# Side-chain replacements in a minibinder against a DUF4279 protein

The target is a DUF4279 domain-containing protein from Lachnospiraceae.

Target sequence: MDKTNLMVEFSIIGEDFNPEKITKMLMVEPTEYYMKGSKNERNFEMKESCWSISTGYVETLYVSELFDELLHKLTNKKEKIVKLKKEYNLTCKFFIVINIEENIKPAIYLDKEIVEFANFLEAEFDFDMYIY

Starting binder sequence: MRTGTERIDDLWLAYAVEDDGTVHVRLGPYDPDEPVPEDAVEGEVQVDPADLDLSDAELARAILRVAIMEDPEFYAVSKQMRSQR

Backbone model:
């Protein structure tokens, strides 16, 4: 991509659980999932299980737009996510990848709705930035 | 052929760049007391020829970006390693 682009992902992570349980409980298809002990095409064995939903990489200067996309899918599911977290001892995380092109920086604004959603699930934010 | 091993945050990245821009990459957790980790993920990516003018540290970070953007498995491993901080 030639312009600044962002990706936001919400992940539900645990040591050894079946991600299909999350799909069924939430009625939301993940973008990606894997199970502890699975080996990928590169013969690396995964150390934990994960269920994720991602925006993919989008040419935008507003992180909030991508969070809003995910929250539209997840806000009415948050109490079910808490049930899954307790049943399977899971954690929630947001992963944000930011690729800055030509020194054109995005706005990183986490509004009250985003902060409240994350706090309700005890989710942390992990930002990973690349500058070109 | 340019080779290097660089630390990026809590990761080790080892690379070997072929003349055509193909990069053989190994990514694993950084441990100051241990050699290159046994649980490294390996793969191949293609870098922009302009990136070959970068310093070793900058090239390693450029390689990592390409790897995580183009390969869900590299991304999953890097995410797992970063979340342990």
């Amino acid at each position: 991509m030639d312009k600044t682009n962002l990706m936001v992902e919400f992940s539900i992570i645990g040591e050894d659980f079946n991600p299909e349980k999350i799909t069924k409980m939430l009625m939301v298809e993940p973008t990606e999932y894997y199970m502890k002990g699975s080996k990928n095409e590169r013969n690396f064995e995964m150390k934990e299980s994960c269920w994720s939903i991602s925006t993919g990489y989008v040419e935008t200067l507003y992180v909030s737009e991508l969070f809003d996309e995910l929250l539209h899918k997840l806000t009415n599911k948050k109490e079910k996510i808490v049930k899954l977290k307790k049943e399977y001892n899971l954690t929630c995380k947001f992963f944000i990848v930011i690729n800055i092109e030509e020194n054109i920086k995005p706005a990183i604004y986490l509004d009250k709705e985003i902060v409240e959603f994350a706090n309700f699930l005890e989710a942390e934010f992990d930002f990973d930035m690349y500058i070109y | 052929m340019r080779t290097g091993t660089e630390r990026i945050d809590d990761l080790w990245l080892a690379y070997a760049v072929e003349d055509d821009g193909t990069v053989h990459v190994r990514l694993g957790p950084y441990d100051p007391d241990e050699p290159v980790p046994e649980d490294a993920v390996e793969g191949e990516v293609q870098v922009d020829p302009a990136d070959l003018d970068l310093s070793d540290a900058e090239l390693a970070r450029a390689i990592l970006r390409v790897a995580i953007m183009e390969d869900p498995e590299f991304y999953a491993v890097s995410k797992q390693m970063r979340s342990q901080r």

All structures and binding outcomes here are computed predictions, and none is measured in an assay.

## Helices 2 and 3 and the neighbouring strand and loop

Step 1 makes p.Ala62Lys in helix 2 of the starting binder, where Ala62 has no stable target contact. Judged against this initial template, the replacement confers no change in predicted binding and is not kept. Lys62 rests on target Tyr132 and the binder's Arg61 backbone hydrogen-bonds to it, but binder Asp39 loses its salt bridge to target Lys47, possibly cancelling any gain.

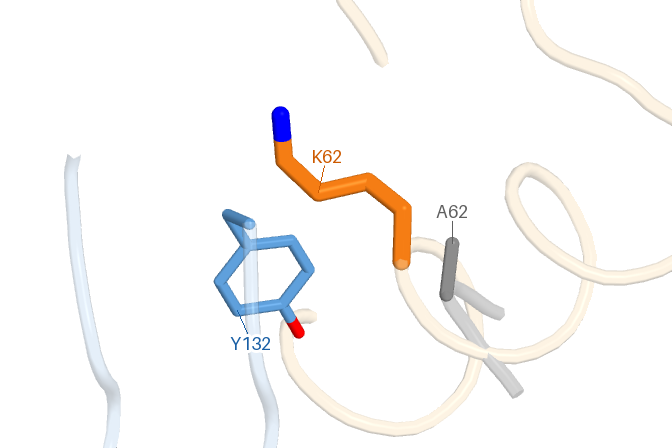
The p.Ala62Lys site, with the old side chain in gray, the new one in orange and target Tyr132 in blue. Only one of the repeated predictions is pictured each time, with dashes for its possible hydrogen bonds; the description keeps to bonds found in a majority of the models.

Step 2 modifies the binder through p.Leu64Ile + p.Phe74Tyr. Leu64 in helix 2 grazes target Tyr130, and Phe74 in helix 3 lies against target Arg42. Predicted affinity falls, and the pair is dropped. No reliable binding pose emerges, so neither the shifted branch point nor the added hydroxyl can be singled out.

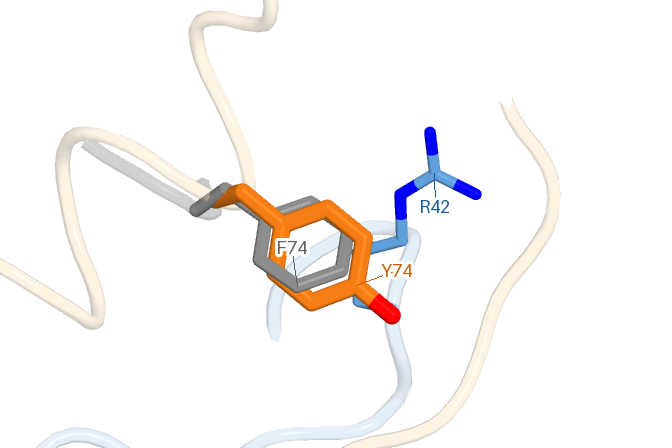
The p.Phe74Tyr replacement beside target Arg42.

Step 3, p.Asp39Leu + p.Arg82Trp, alters a loop aspartate paired with target Lys47 and a helix 3 arginine paired with target Asp126 and Asp128. Should both replacements be made, recognition is expected to deteriorate, so the template stands. The complex cannot be modelled with confidence. Hydrophobic side chains cannot form those salt bridges, a plausible cause at either position.

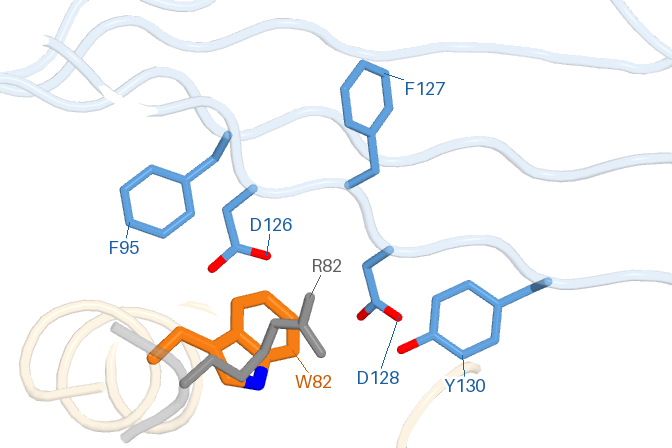
The p.Arg82Trp replacement among target Phe95, Asp126, Phe127, Asp128 and Tyr130.

Step 4 is p.Val41Ala + p.Met69Arg. Val41 in strand 4 contacts target Arg42 and Phe44, while Met69 in helix 2 contacts target Tyr57. Versus the template, the variant is predicted to bind better and becomes the new template. Arg69 retains Tyr57 and reaches target Met1, hydrogen-bonding to its backbone. Ala41 makes only light contact, but binder Glu42 gains a main-chain hydrogen bond with target Arg42. Either arginine's reach or the closer approach that alanine may allow could be responsible.

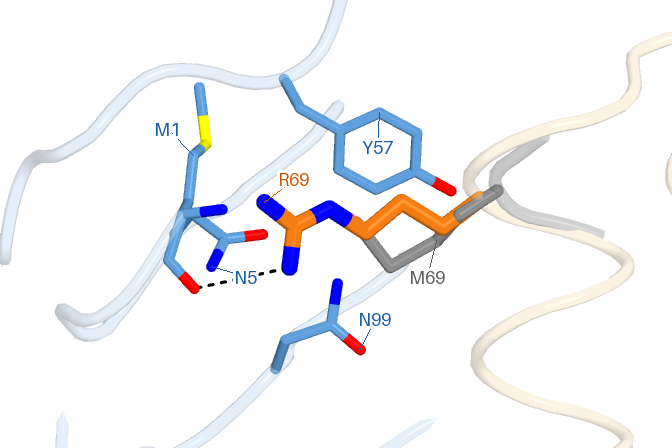
The p.Met69Arg replacement with target Met1, Asn5, Tyr57 and Asn99.

## Helix 3 and its flanking loops

Step 5 tries p.Asp71Ala at a loop residue that forms a salt bridge with target Arg42. Binding holds steady, per the model, and the template is unchanged. Ala71 still touches that arginine, while other contacts shift in both directions. The charge pair appears dispensable.

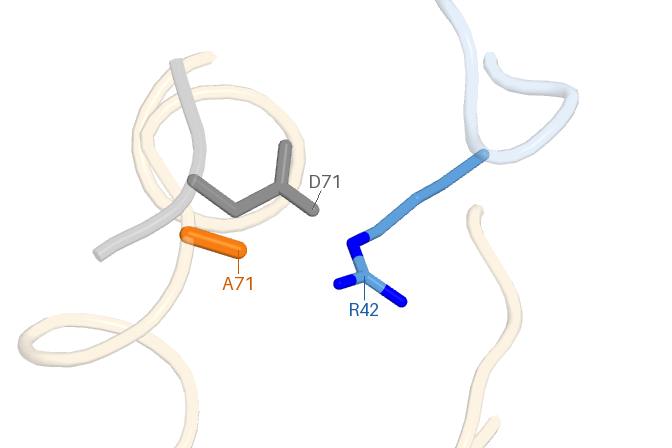
The p.Asp71Ala replacement next to target Arg42.

Step 6 makes p.Arg85Ser at the binder's C terminus, which has no persistent target contact in the current template. The replacement confers no change in predicted binding and is set aside. Ser85 is also unengaged, which probably explains the indifference.

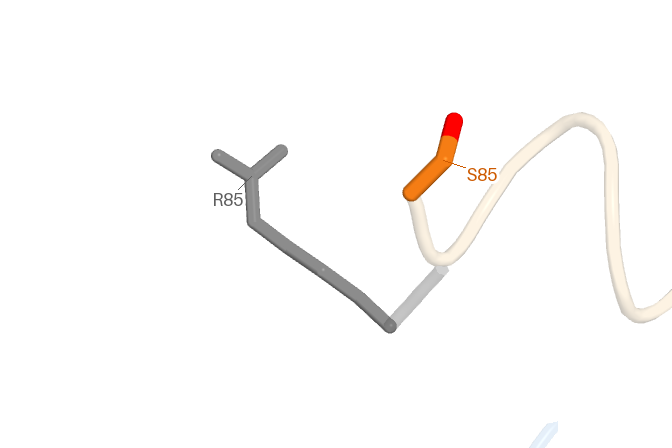
The p.Arg85Ser site, with the old binder overlaid on the new pose and no target residue near enough to draw.

Step 7 modifies helix 3 through p.Lys79His + p.Ser83Tyr. Lys79 forms a salt bridge with target Glu9, hydrogen-bonds to target Ser11 and Ser52, and lies on target Phe95. Ser83 skims target Ile13, Glu48, Lys93 and Phe95. Computed affinity falls, and the pair is rejected. His79 keeps Phe95 and bonds to target Tyr34, while Tyr83 settles against Ile13 and Glu48. Loss of the lysine's polar network is a likely cause, although the tyrosine may contribute.

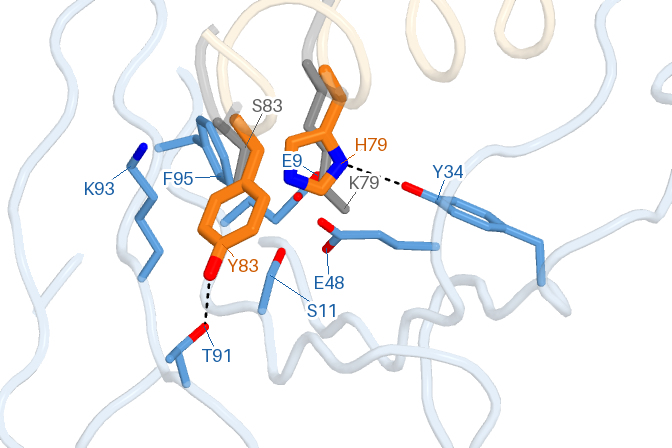
The p.Lys79His + p.Ser83Tyr pair with target Glu9, Ser11, Tyr34, Glu48, Lys93 and Phe95.

Step 8, p.Asp71Asn, puts a neutral amide in place of the carboxylate paired with target Arg42. Should it be made, recognition is predicted to continue unaltered, so Asp71 stays. Asn71 touches the arginine and hydrogen-bonds to it. As with alanine, the result suggests that this position needs no negative charge.

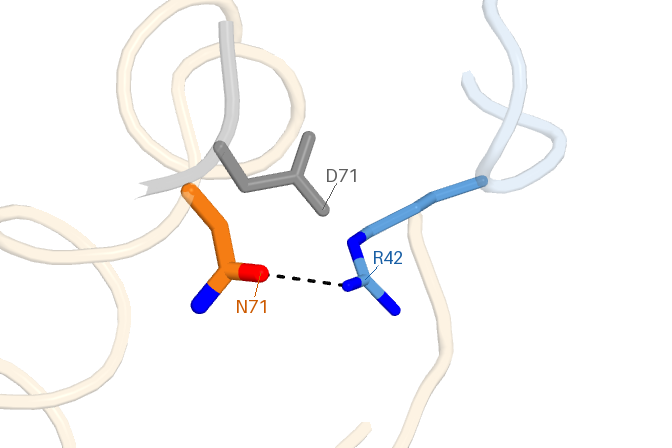
The p.Asp71Asn replacement beside target Arg42.

## Strand 4 and the target segment from Arg42 to Glu48

Step 9 is p.Glu42Asp, at a binder strand residue whose backbone hydrogen-bonds to the backbone of target Arg42. Versus the template, the variant is modelled to bind equally well and is not adopted. Asp42 preserves the bond, as expected for an interaction that uses no side-chain atoms.

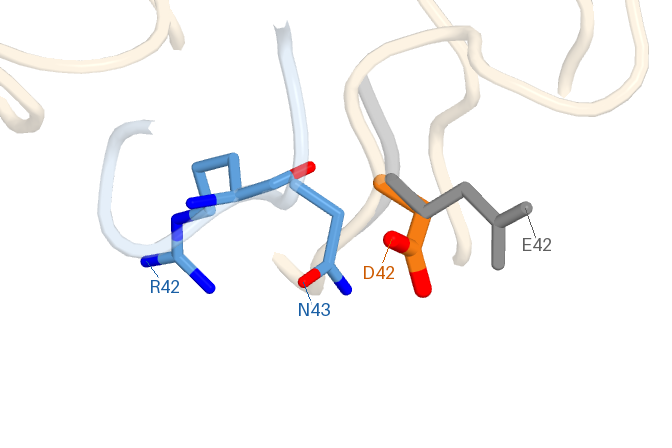
The binder's p.Glu42Asp replacement with target Arg42 and Asn43.

Step 10 tries p.Glu42Lys, reversing the charge at the same backbone contact. Predicted binding holds steady, and the template keeps glutamate. The main-chain bond survives again, even with lysine near the target's arginine. Side-chain length and charge both seem to matter little here.

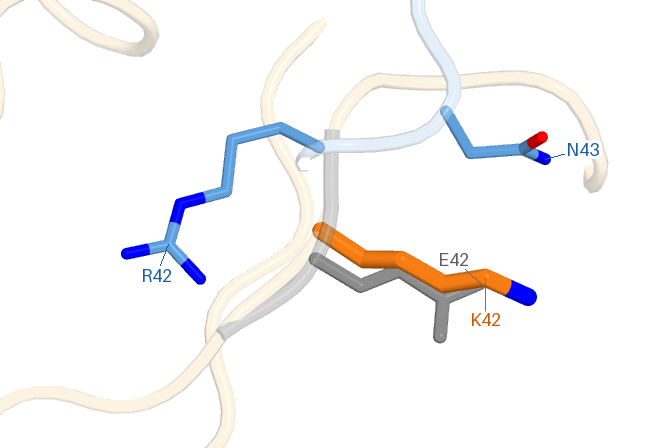
The binder's p.Glu42Lys replacement with target Arg42 and Asn43.

Step 11 combines p.Gly43Gln + p.Gln80Glu. Gly43 in strand 4 brushes target Arg42. Gln80 in helix 3 sits against target Tyr34, Met46 and Glu48 and hydrogen-bonds to the backbone of target Lys47. Judged against the template, the pair confers greatly diminished predicted binding and is discarded. With no dependable pose, the cause is uncertain. Glutamate lacks the amide's hydrogen-bond donor and may repel Glu48, while glutamine may crowd the space beside the strand.

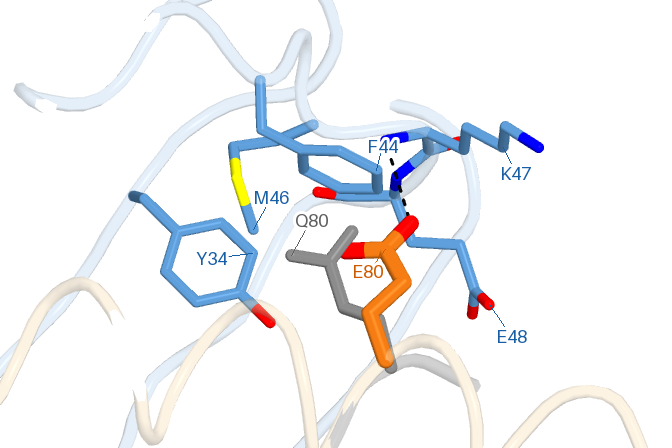
The p.Gln80Glu replacement among target Tyr34, Phe44, Met46, Lys47 and Glu48.

## The helical face and the chain ends

Step 12 modifies helix 2 through p.Arg65Lys. Arg65 contacts target Asn99, Tyr130 and Tyr132, hydrogen-bonds to the last of these, and forms a salt bridge with target Glu101. Predicted affinity holds steady, leaving the template in place. Lys65 keeps both tyrosine contacts and bonds to the backbone of target Ile131, but no longer pairs with Glu101. That salt bridge seems either unimportant or easily compensated.

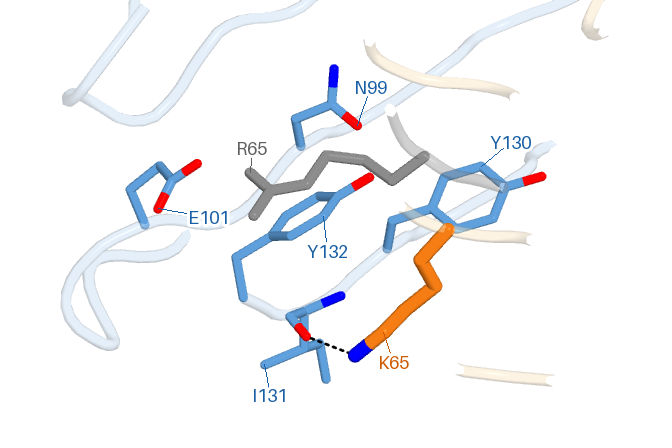
The p.Arg65Lys replacement with target Asn99, Glu101, Tyr130, Ile131 and Tyr132.

Step 13, p.Lys79Leu, changes only the lysine that engages target Glu9, Ser11, Ser52 and Phe95. Should it be made, recognition is expected to deteriorate, so lysine is retained. Leu79 touches Phe95 but makes none of the polar bonds. Together with step 7, this suggests that the ammonium group matters and that hydrophobic contact alone cannot substitute.

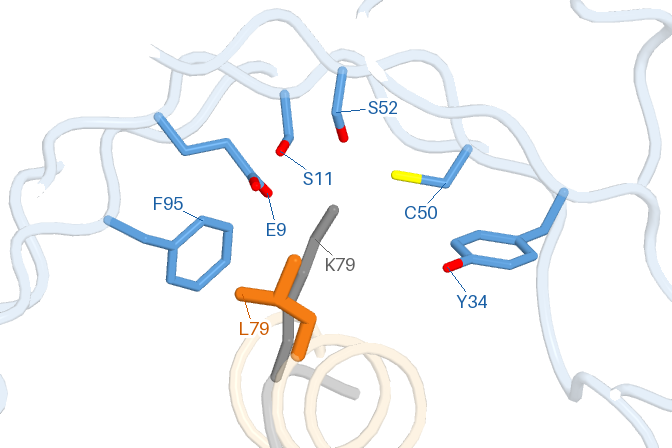
The p.Lys79Leu replacement among target Glu9, Ser11, Tyr34, Cys50, Ser52 and Phe95.

Step 14 is p.Phe74Trp, enlarging the ring that lies against target Arg42. Versus the template, the variant is predicted to bind worse and is dropped. Trp74 still meets Arg42, but packing is lost between binder Arg69, Glu73 and Lys79 and target Met1, Arg42 and Glu9, respectively. Extra bulk may unsettle the helices, which would also fit the tyrosine in step 2. Some of these losses occur in neutral steps too, so the explanation is tentative.

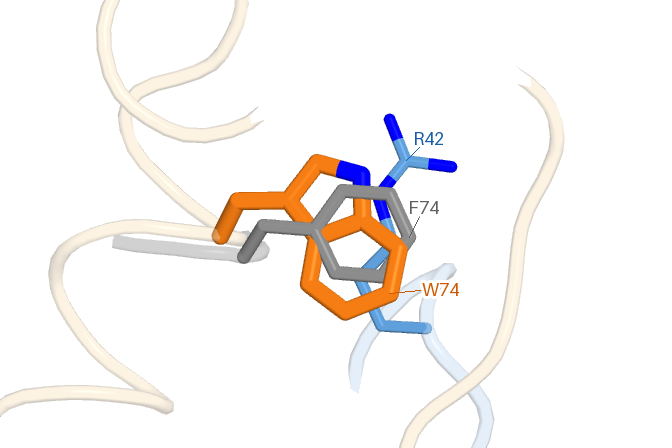
The p.Phe74Trp replacement beside target Arg42.

Step 15 tries p.Arg85Leu at the binder's unengaged terminal residue. Binding holds steady, per the model, and the replacement is not kept. Leu85 finds no lasting partner, so charged, polar and hydrophobic side chains appear interchangeable here.

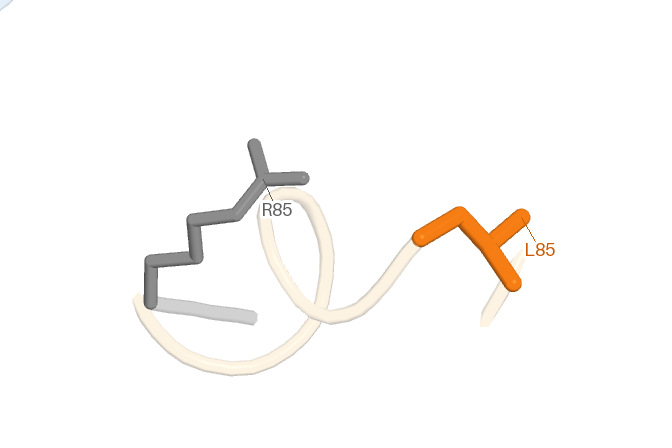
The p.Arg85Leu site, with the old binder superposed on the new pose and no target residue close enough to show.

Step 16 makes p.Arg65Gly, removing the side chain that contacts target Asn99, Glu101, Tyr130 and Tyr132. Judged against the template, it confers improved predicted binding and is carried forward. Gly65 only grazes the asparagine and the tyrosines, while the backbone of binder Val66 gains a hydrogen bond to Tyr132. The contacts alone do not explain the gain. Since lysine is neutral here, removing a long side chain may let the target's C terminus settle against helix 2.

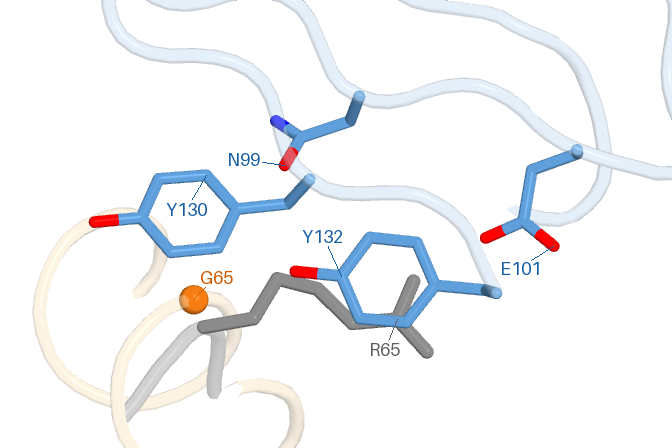
The p.Arg65Gly replacement with target Asn99, Glu101, Tyr130 and Tyr132.

## Helix 3 and the target loop around Glu41

Step 17 modifies helix 3 through p.Glu73Ala + p.Ser78Lys. Glu73 hydrogen-bonds to target Asn40 and lies against target Arg42 and the like-charged Glu41. Ser78 makes marginal contact with target Asp128. Predicted affinity holds steady, and the pair is not adopted. Ala73 keeps a backbone bond to Asn40, and Lys78 forms a salt bridge with Asp128. However, binder Glu42 and Arg82 lose their bonds to the backbones of target Arg42 and Phe127, so gains and losses may balance.

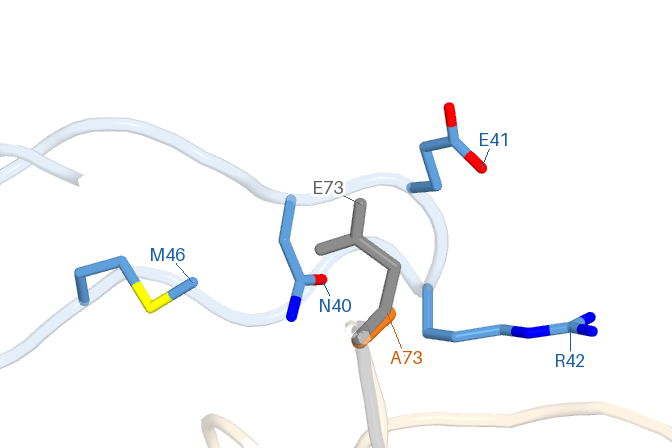
The p.Glu73Ala replacement of this pair, with target Asn40, Glu41, Arg42 and Met46.

Step 18 applies p.Glu73Ala alone, at the glutamate touching target Asn40, Glu41 and Arg42. With this replacement, recognition is predicted to improve, and the variant becomes the template. Ala73 retains its backbone bond to Asn40 and contacts both Asn40 and Arg42. Relief of repulsion from Glu41 is the likely reason. The comparison with step 17 implies that Lys78 offsets this benefit despite its salt bridge.

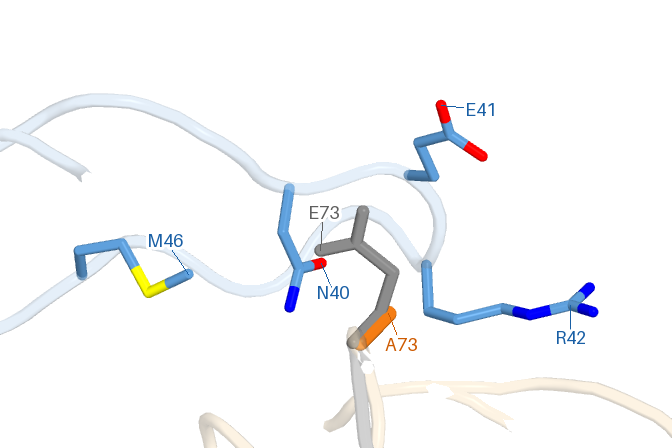
The single p.Glu73Ala replacement with target Asn40, Glu41, Arg42 and Met46.

## The whole interface

The best design carries p.Val41Ala + p.Arg65Gly + p.Met69Arg + p.Glu73Ala. It is predicted to bind far better than the starting binder, and its interface is modelled with confidence.

Final binder sequence: MRTGTERIDDLWLAYAVEDDGTVHVRLGPYDPDEPVPEDAAEGEVQVDPADLDLSDAELARAILGVAIREDPAFYAVSKQMRSQR

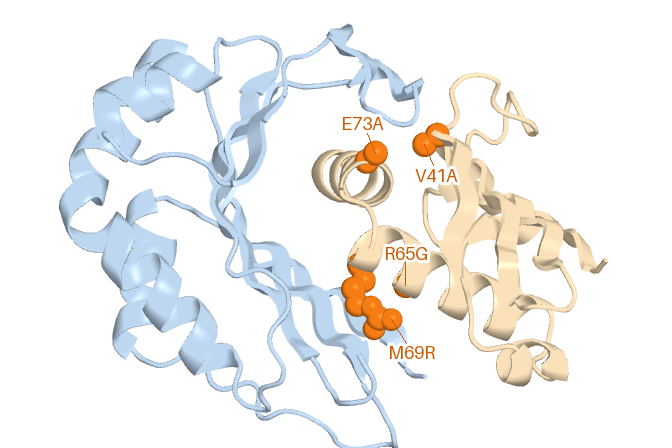
The final complex, with the target in pale blue, the binder in pale orange and side chains that differ from the start as orange spheres.

The predictions favor a binder whose helix 3 supplies specific polar partners. Position 79 has the clearest support, favoring a lysine that reaches target Glu9, Ser11 and Ser52. Binder Gln80 offers an amide to the backbone of target Lys47, and binder Arg82 pairs with target Asp126 and Asp128, although both are tested only in double replacements. Binder Tyr75 on target Met7 and Glu9, Val77 on target Phe44, and Ile68 on target Tyr130 provide further packing but are never varied.

Around this core, the predictions favor small, uncharged residues: glycine at binder position 65 beside the target's C terminus, and alanine at 73 beside target Glu41. Binder Ala41 and Arg69 are favored as a pair. Binder positions 42, 62, 71 and 85 tolerate the replacements tried.

The predictions argue against removing the charge at binder position 79, enlarging Phe74 or placing an acid near target Glu41, and possibly near target Glu48. Salt bridges are best judged individually: the one from binder Lys79 appears valuable, whereas those from positions 65, 71 and 78 bring no evident net gain in predicted binding.